The target is a ribbon-helix-helix domain-containing protein from Bacillota.

Target sequence: MNEEKKEWSVKISLFYREYQELKDIAYELDISVKKLVNKSIKYALKDYKENKSIKRSDKILFLEDDKLKVYSFKIKEKHYEKLKKISDKVDMNVKELVRCILSQYPSFVQQSEERLLEDIWRI

Starting nanobody binder, numbered sequentially along the chain: QVQLQESGGGLVQAGGSLRLSCAASGTILRDNATGWYRQAPGKERELVASILPGDITGYADSVKGRFTISRDNAKNTVYLQMNSLKPEDTAVYYCAVIVVDESNPGSSKTYWGQGTQVTVSS

The two are predicted to dock like this:
Amino acid sequence: MNEEKKEWSVKISLFYREYQELKDIAYELDISVKKLVNKSIKYALKDYKENKSIKRSDKILFLEDDKLKVYSFKIKEKHYEKLKKISDKVDMNVKELVRCILSQYPSFVQQSEERLLEDIWRI
Amino acid sequence: QVQLQESGGGLVQAGGSLRLSCAASGTILRDNATGWYRQAPGKERELVASILPGDITGYADSVKGRFTISRDNAKNTVYLQMNSLKPEDTAVYYCAVIVVDESNPGSSKTYWGQGTQVTVSS
């Protein structure tokens, strides 16, 4: 019997401070890091569909006094498939696309989710 | 083991351009963080540009718009294109790479090149 894989594991090198930022945003939004990553990919895929580009941070991130570590993230199958199609058109693999997305889109998710929460409580 | 070789330095007039190269052996730059540092006489070493996996690039304010970092994965080489050079860009330029230690996953190591001299005359 064919068993459809629902999630893919992607290994990404991040500085410890970058991973801590993911955890801090997830904590503030009361969601898991996994959910934050998948929402970040969703936002990035929407940008690609509309603008044929994915935003990335231009901040200097080479942190000599920090540790570069490999972190594993589980990606929904539907997101992975869309990223794979993009990787066939650009000089980046899925791992690199996710790395690029994680440099910018978690803050976009935070901004968007905080705005929705404010709107709910205003009622 | 991991070795980095800088090249492309030299003497250039103000307003000119140079392209620095950092060729690596013993590691794959595509998977690692690479930075260009510079150190002028009597000054502390400063990070001027960085490139991370996923082509995430960053620049010090003093070089933004003039310098461009890039990576050629086929040649395992990182470049620093330096345009509109000024006398204050005169320094020894070093590349550095931070490599994840696979045998000790909670740590990483930083490797440095020997440096290449850039001199910008007025």
């Amino acid at each position: 019997m064919n068993e459809e894989k629902k999630e893919w594991s992607v290994k990404i090198s991040l500085f410890y401070r970058e991973y801590q930022e993911l955890k801090d945003i997830a904590y503030e939004l009361d969601i898991s890091v996994k959910k934050l990553v998948n929402k970040s990919i969703k936002y990035a895929l929407k940008d690609y569909k509309e603008n044929k580009s994915i935003k990335r941070s231009d901040k200097i991130l080479f942190l000599e006094d920090d540790k570069l570590k490999v972190y594993s993230f589980k990606i929904k199958e539907k997101h992975y498939e869309k990223l794979k199609k993009i990787s066939d058109k650009v000089d980046m693999n899925v791992k690199e696309l996710v790395r690029c997305i994680l440099s910018q889109y978690p803050s976009f998710v935070q901004q968007s989710e905080e705005r929705l929460l404010e709107d709910i409580w205003r009622i | 083991q991991v070795q980095l070789q800088e090249s492309g330095g030299g003497l250039v007039q103000a307003g000119g351009s140079l392209r620095l190269s950092c060729a690596a052996s013993g590691t794959i730059l595509r998977d690692n963080a690479t930075g260009w540092y510079r150190q002028a006489p009597g000054k502390e070493r400063e990070l001027v540009a960085s490139i991370l996996p996923g082509d995430i690039t960053g620049y010090a304010d003093s070089v933004k718009g003039r310098f461009t970092i890039s990576r050629d994965n086929a040649k395992n080489t990182v470049y620093l294109q330096m345009n509109s050079l000024k006398p204050e860009d005169t320094a020894v330029y070093y590349c550095a790479v931070i490599v994840v230690d696979e045998s000790n996953p909670g740590s990483s190591k930083t490797y440095w090149g020997q440096g290449t001299q850039v001199t910008v005359s007025s």

All structures and outcomes here are unverified predictions, computed rather than measured.

## Step 1: A33D, G35L

What happens when binder CDR1 gains an aspartate and a leucine?

Result: The pair is computed to be strongly unfavorable. In the parent sequence, binder Ala33 rests against target Phe15 and Phe62, and Gly35 grazes Phe62. The variant cannot be placed reliably, perhaps because of charge or bulk beside these rings.

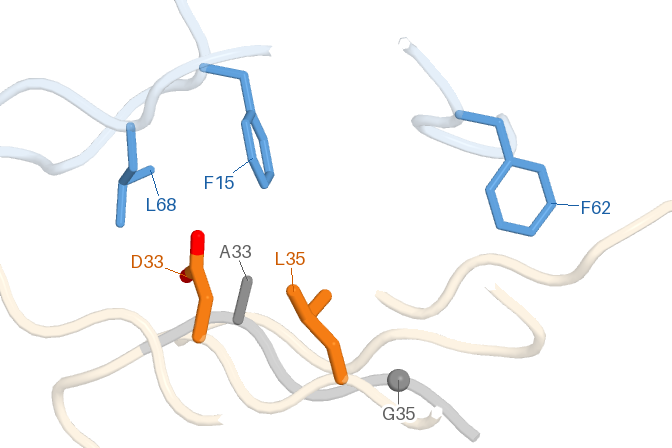
A33D and G35L near target Phe15, Phe62 and Leu68, with old side chains gray, new ones orange and target residues blue. Here and below, any dashes link polar atoms that lie close in one sampled model; only those that persist from model to model count as bonds in the text.

## Step 2: G54A, S107N

How do modest enlargements in CDR2 and CDR3 fare?

Result: The calculation disfavors them. Binder Gly54 lies near target Arg56, Met92, Glu96 and Cys100, while Ser107 brushes target Leu68. No dependable binding mode emerges, and either mutation could be responsible.

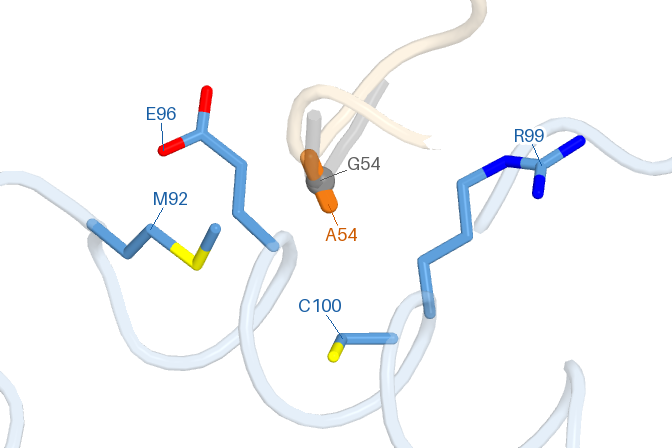
G54A near target Met92, Glu96, Arg99 and Cys100.

## Step 3: S108T

Does one extra methyl group in CDR3 matter?

Result: It is predicted to destabilize the complex greatly. Binder Ser108 touches target Leu68 and hydrogen-bonds to its backbone. Threonine keeps the hydroxyl, but its branch may not fit, and the variant's placement is uncertain.

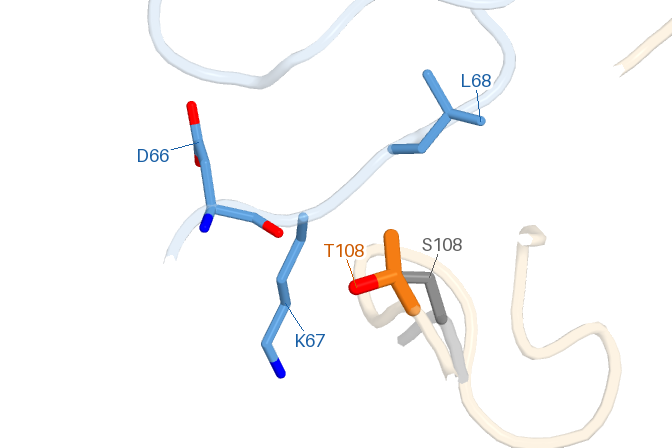
S108T overlaid on the parent's pose, near target Asp66, Lys67 and Leu68.

## Step 4: G35A, T57N

What follows from alanine in CDR1 and asparagine in CDR2?

Result: The pair is computed to be roughly neutral and is not kept. Binder Ala35 meets target Phe62 more fully than glycine does. Asn57, like threonine, only skims target Ser57, Asp58 and Lys59.

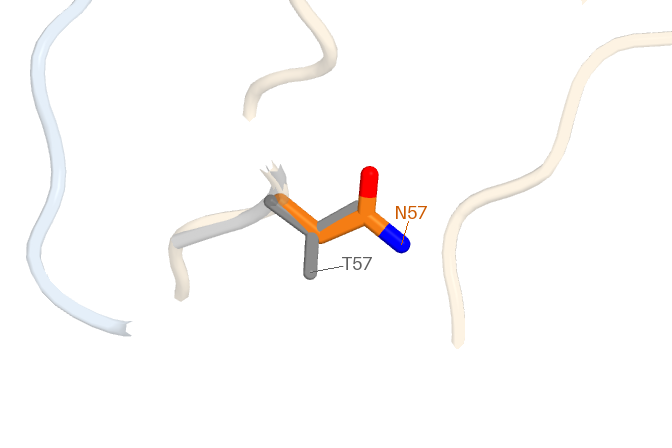
T57N, with no target residue close enough to draw.

## Step 5: G35R, S50T, L52R

How do two arginines and a threonine fare across CDR1 and CDR2?

Result: They are heavily disfavored by the calculation. Binder Gly35 and Ser50 adjoin target Phe62, and Leu52 lies against target Leu61 and Arg99. The variant has no trustworthy pose. Crowding at Phe62 or repulsion from Arg99 could contribute.

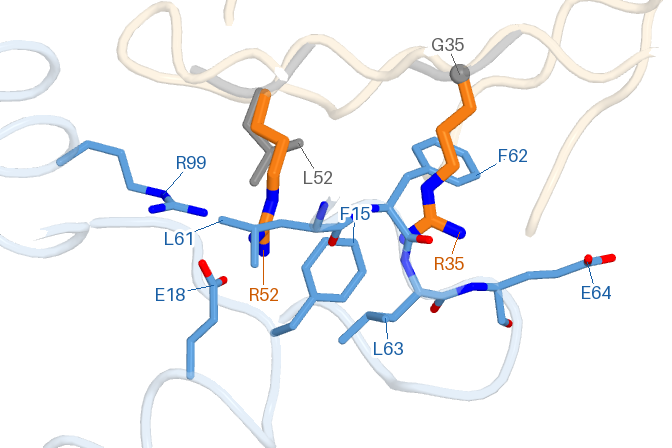
L52R and G35R overlaid on the parent's pose, near target Phe15, Leu61, Phe62 and Arg99.

## Step 6: G54W, V100M

What do larger hydrophobic residues do in CDR2 and CDR3?

Result: Together they are computed to be very unfavorable. Binder Val100 sits against target Leu68, Lys69 and Val70, and Gly54 may leave too little room for tryptophan near target Met92 and Glu96. No reliable complex is found.

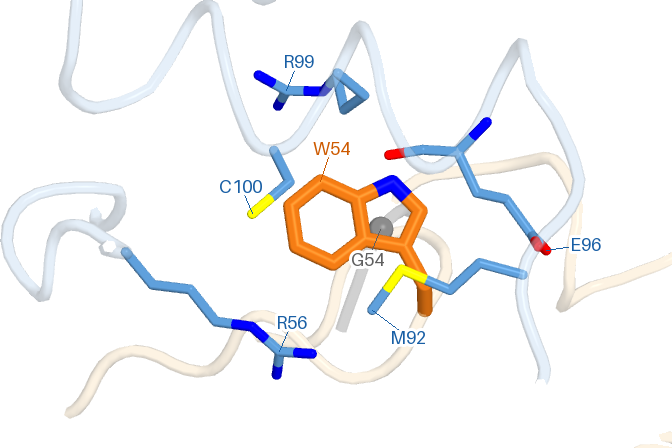
G54W near target Arg56, Met92, Glu96 and Cys100.

## Step 7: L52F, G58S

What if CDR2 takes a phenylalanine and a serine?

Result: Marked destabilization is predicted. The mutations replace binder Leu52, against target Leu61 and Arg99, and Gly58, which skirts target Asp58 to Ile60. Either addition might crowd this loop, but the pose is too uncertain to tell.

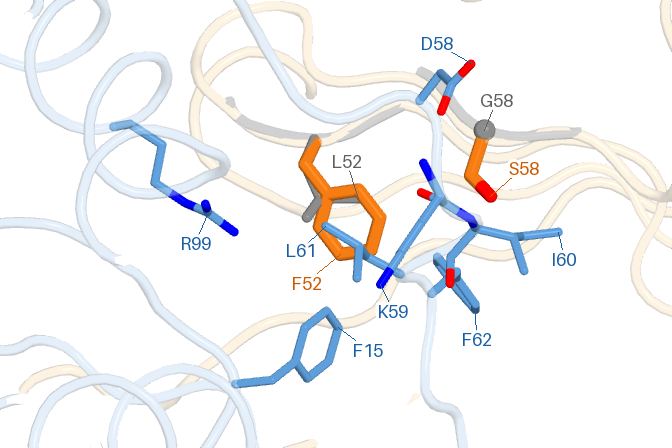
L52F and G58S overlaid on the parent's pose, near target Ile60, Leu61 and Arg99.

## Step 8: T57A

What does trimming a CDR2 threonine to alanine do?

Result: It is predicted to stabilize the complex, and the variant becomes the parent sequence. Binder Ala57 still skims target Ser57 to Lys59 and now brushes Ile60. Such faint contacts explain little, though a smaller residue may let the loops settle together.

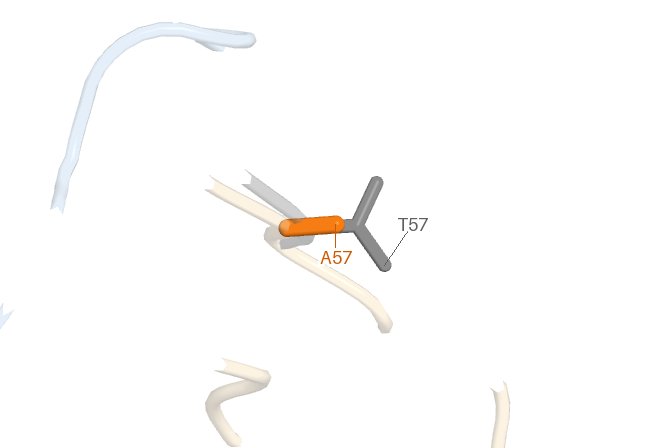
T57A, with no target residue close enough to draw.

## Step 9: A33V, L52P, V100T

How does one mutation in each CDR play out?

Result: The calculation strongly disfavors the trio. Binder Ala33 contacts target Phe15 and Phe62, Leu52 now meets Phe15, Ile60 and Arg99, and Val100 meets Leu68 and Lys69. Added branching, a constrained backbone or added polarity could each explain why the variant finds no clear pose.

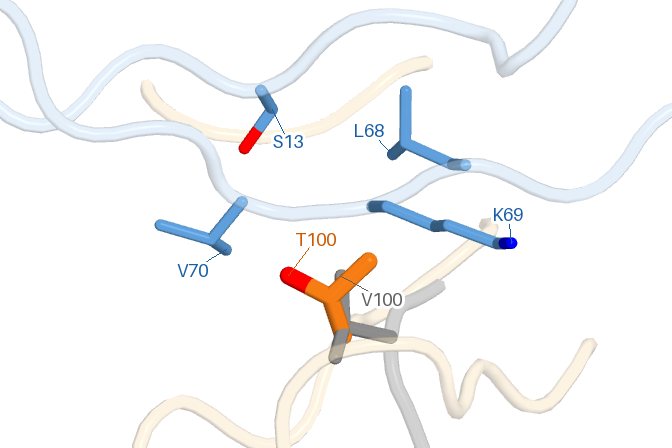
V100T near target Ser13, Leu68, Lys69 and Val70.

## Step 10: D31W, G58Y, V100Q

What comes of aromatics in CDR1 and CDR2 with glutamine in CDR3?

Result: The combination is computed to be highly unfavorable. Binder Asp31 grazes target Lys95, Gly58 borders the target loop around Ile60, and Val100 contacts target Leu68 and Lys69. Bulk or lost hydrophobic contact may matter, but no credible pose shows which.

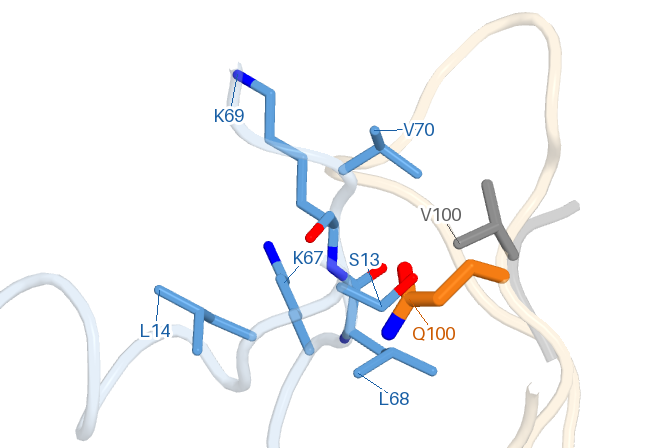
V100Q overlaid on the parent's pose, near target Leu68, Lys69 and Val70.

## Step 11: Y59V, G106Q

What if a CDR2 tyrosine shrinks while a CDR3 glycine grows?

Result: The calculation favors the pair, which joins the parent sequence. Binder Gln106 hydrogen-bonds to the backbone of target Val70, where glycine only brushed Lys69. Binder position 59 trades a faint contact with target Leu61 for others with Asp58 and Ile60. Binder Ile56 gains target Ser57, while Ser50 loses Phe62 and Val100 loses Lys69. Neither mutation can be credited alone.

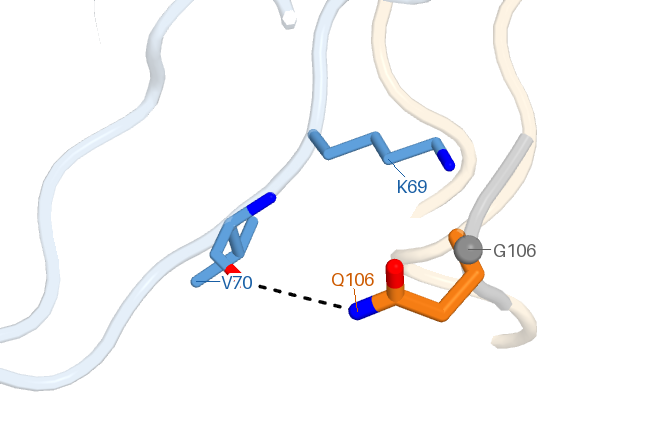
G106Q near target Lys69 and Val70.

## Step 12: A33S, G58F

How do serine in CDR1 and phenylalanine in CDR2 fare?

Result: A large loss of stability is predicted. Serine brings polarity to binder position 33, against target Phe15 and Phe62, and phenylalanine adds bulk at 58, beside target Asp58 to Ile60. Either may explain the lack of a reliable pose.

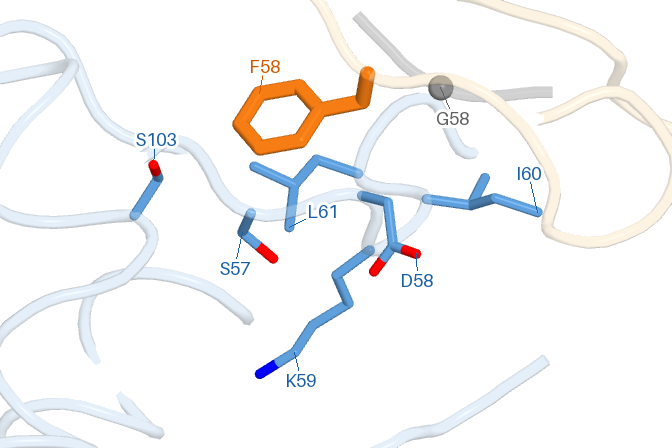
G58F near target Asp58, Lys59, Ile60 and Leu61.

## Step 13: N104D, Q106A, T110P

What do three simultaneous CDR3 mutations do?

Result: They are computed to be favorable and enter the parent sequence. Binder Pro110 rests against target Phe62 and Glu64, where threonine only grazed Glu64. Framework Tyr37 gains a hydrogen bond to Glu64, and binder Val100 regains target Lys69. Position 104 makes no steady contact either way, and binder residues 106 and 108 lose their hydrogen bonds to the target backbone. Proline's compact ring plausibly helps, but it is not tested alone.

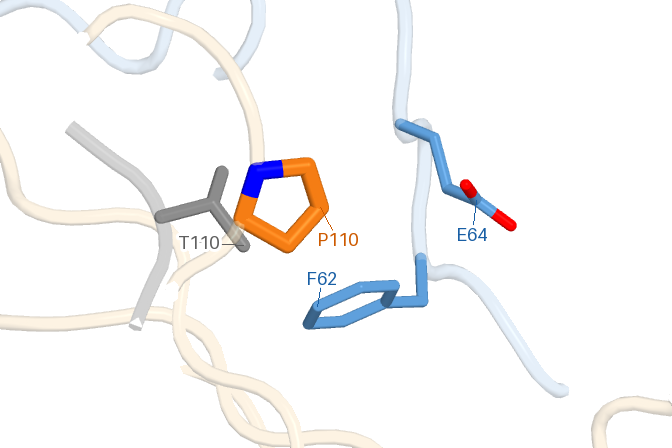
T110P near target Phe62 and Glu64.

## Step 14: T34I, D55L, P110A

What follows from an aliphatic substitution in each CDR?

Result: The set is predicted to destabilize the complex substantially. Binder Ala110 loses proline's contacts with target Phe62 and Glu64. Leu55 keeps target Met92 but loses the backbone hydrogen bond with Arg56, and position 34 still only grazes Phe62. Binder Asp101 also loses its backbone pairing with target Leu68. These losses seem to outweigh gains such as Ser108's restored hydrogen bond.

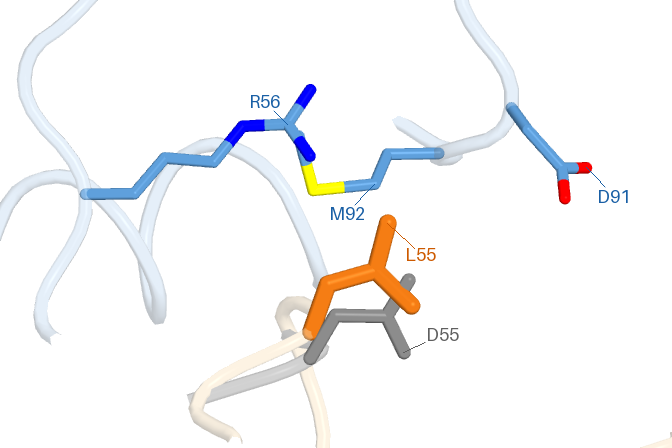
D55L near target Arg56, Asp91 and Met92.

## Step 15: R30Y, V100L

How do tyrosine in CDR1 and leucine in CDR3 compare with the parent sequence?

Result: The calculation disfavors them. Binder Tyr30 touches and hydrogen-bonds to target Glu96 but cannot form arginine's salt bridge. Leu100 keeps target Leu68 and loses Lys69, while binder Asp101 loses target Val70 and Asp55 loses Met92. Lost charge pairing or a shifted CDR3 may be responsible.

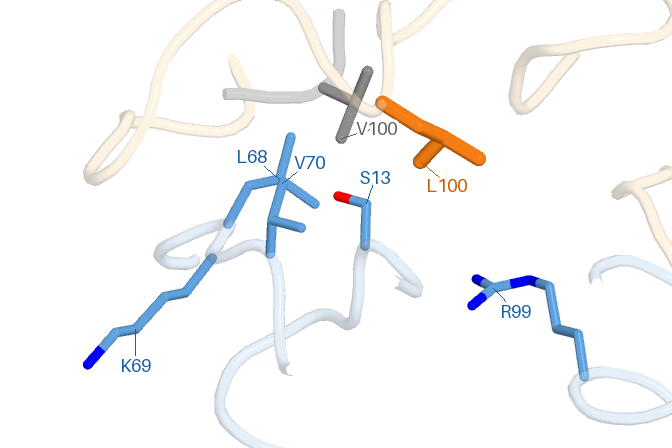
V100L near target Leu68, Lys69 and Val70.

## Step 16: A57L

What does enlarging CDR2's alanine to leucine do?

Result: It is computed to be strongly unfavorable. Binder Leu57 skims target Ser57 and Asp58, as alanine does, plus Lys59. Binder Tyr37 loses packing with target Glu64, but Ser50, Leu52 and Ile98 gain contacts. The contacts do not explain the drop, though with step 8 it suggests that a small residue suits this position.

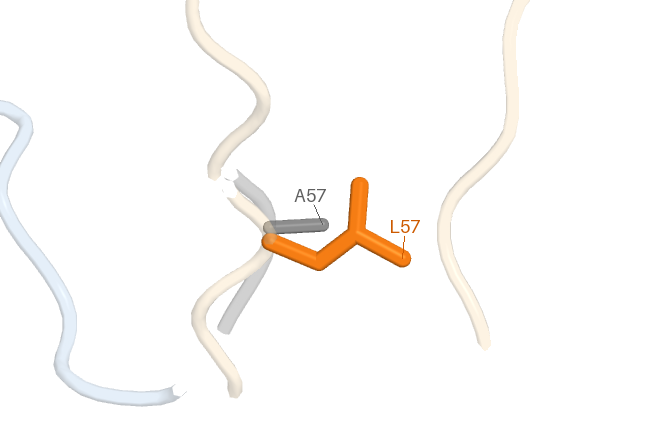
A57L, with no target residue close enough to draw.

## Step 17: S50D, D55N, I56T

What is the effect of three polar substitutions in CDR2?

Result: They are predicted to destabilize the complex considerably. Binder Asp50 keeps serine's hydrogen bond to the backbone of target Leu61 and adds one to Phe62. However, Thr56 only brushes target Ser57, Cys100 and Ser103, which isoleucine contacts closely, and Asn55 loses target Met92. Binder Tyr37 also loses target Glu64. The extra hydrogen bond apparently cannot offset these losses.

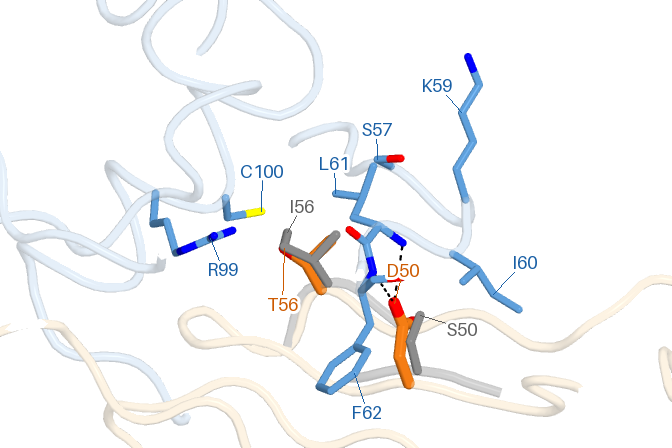
I56T and S50D near target Ile60, Leu61, Phe62 and Cys100.

## Step 18: A33M, G54L

What happens with methionine in CDR1 and leucine in CDR2?

Result: The calculation sharply disfavors the pair. Binder Ala33 sits against target Phe15 and Phe62, and Gly54 lies near target Glu96, Arg99 and Cys100. Either site may be too tight, and no reliable pose results.

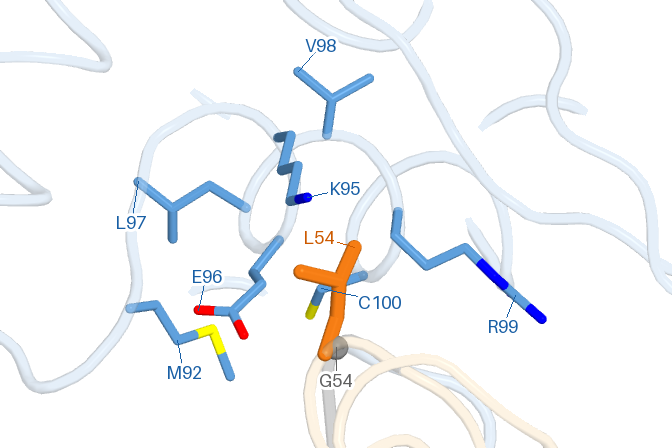
G54L overlaid on the parent's pose, near target Met92, Glu96, Arg99 and Cys100.

## What the target wants

The best design, from step 13, carries T57A, Y59V, N104D, G106A and T110P. It is computed to be far more favorable than the start, with a confidently predicted interface.

Final sequence: QVQLQESGGGLVQAGGSLRLSCAASGTILRDNATGWYRQAPGKERELVASILPGDIAGVADSVKGRFTISRDNAKNTVYLQMNSLKPEDTAVYYCAVIVVDESDPASSKPYWGQGTQVTVSS

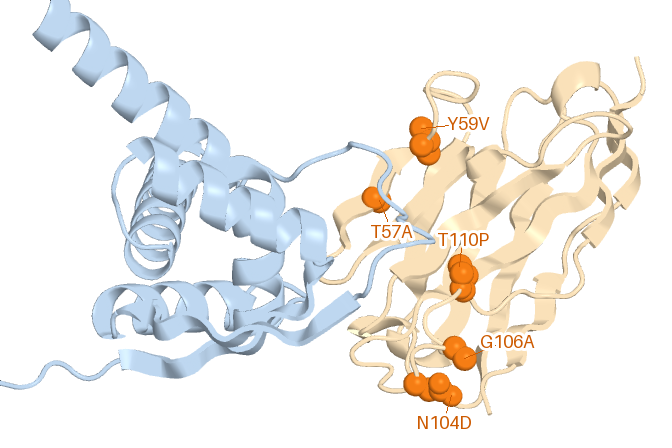
The final complex, with the target pale blue, the binder pale orange and side chains that differ from the start as orange spheres.

The predictions favor hydrophobic cover for target Phe62, supplied by binder Ala33, Tyr37, Leu47, Ala96, Ile98 and Pro110, with Ala33 and Ile98 also meeting target Phe15. Nearby, they favor aliphatic binder residues: Leu52 against target Leu61 and Arg99, Ile56 against Cys100 and Ser103, and Val100 against Leu68 and Lys69.

Polar contacts complete the modelled interface. Binder Arg30 pairs with target Glu96, and Arg45 and Tyr37 engage target Glu64. Binder Ser50, Asp55 and Asp101 form hydrogen bonds involving backbone atoms with target Leu61, Arg56, and Leu68 and Val70, respectively.

The predictions favor alanine at binder position 57 and argue against leucine there or threonine at 108. They also suggest keeping binder Ala33, Leu52, Gly54, Gly58 and Val100, since every variant replacing one is disfavored, although always with other mutations present. Above all, they discourage adding bulk where small residues face the target, or giving up hydrophobic contact for polar groups.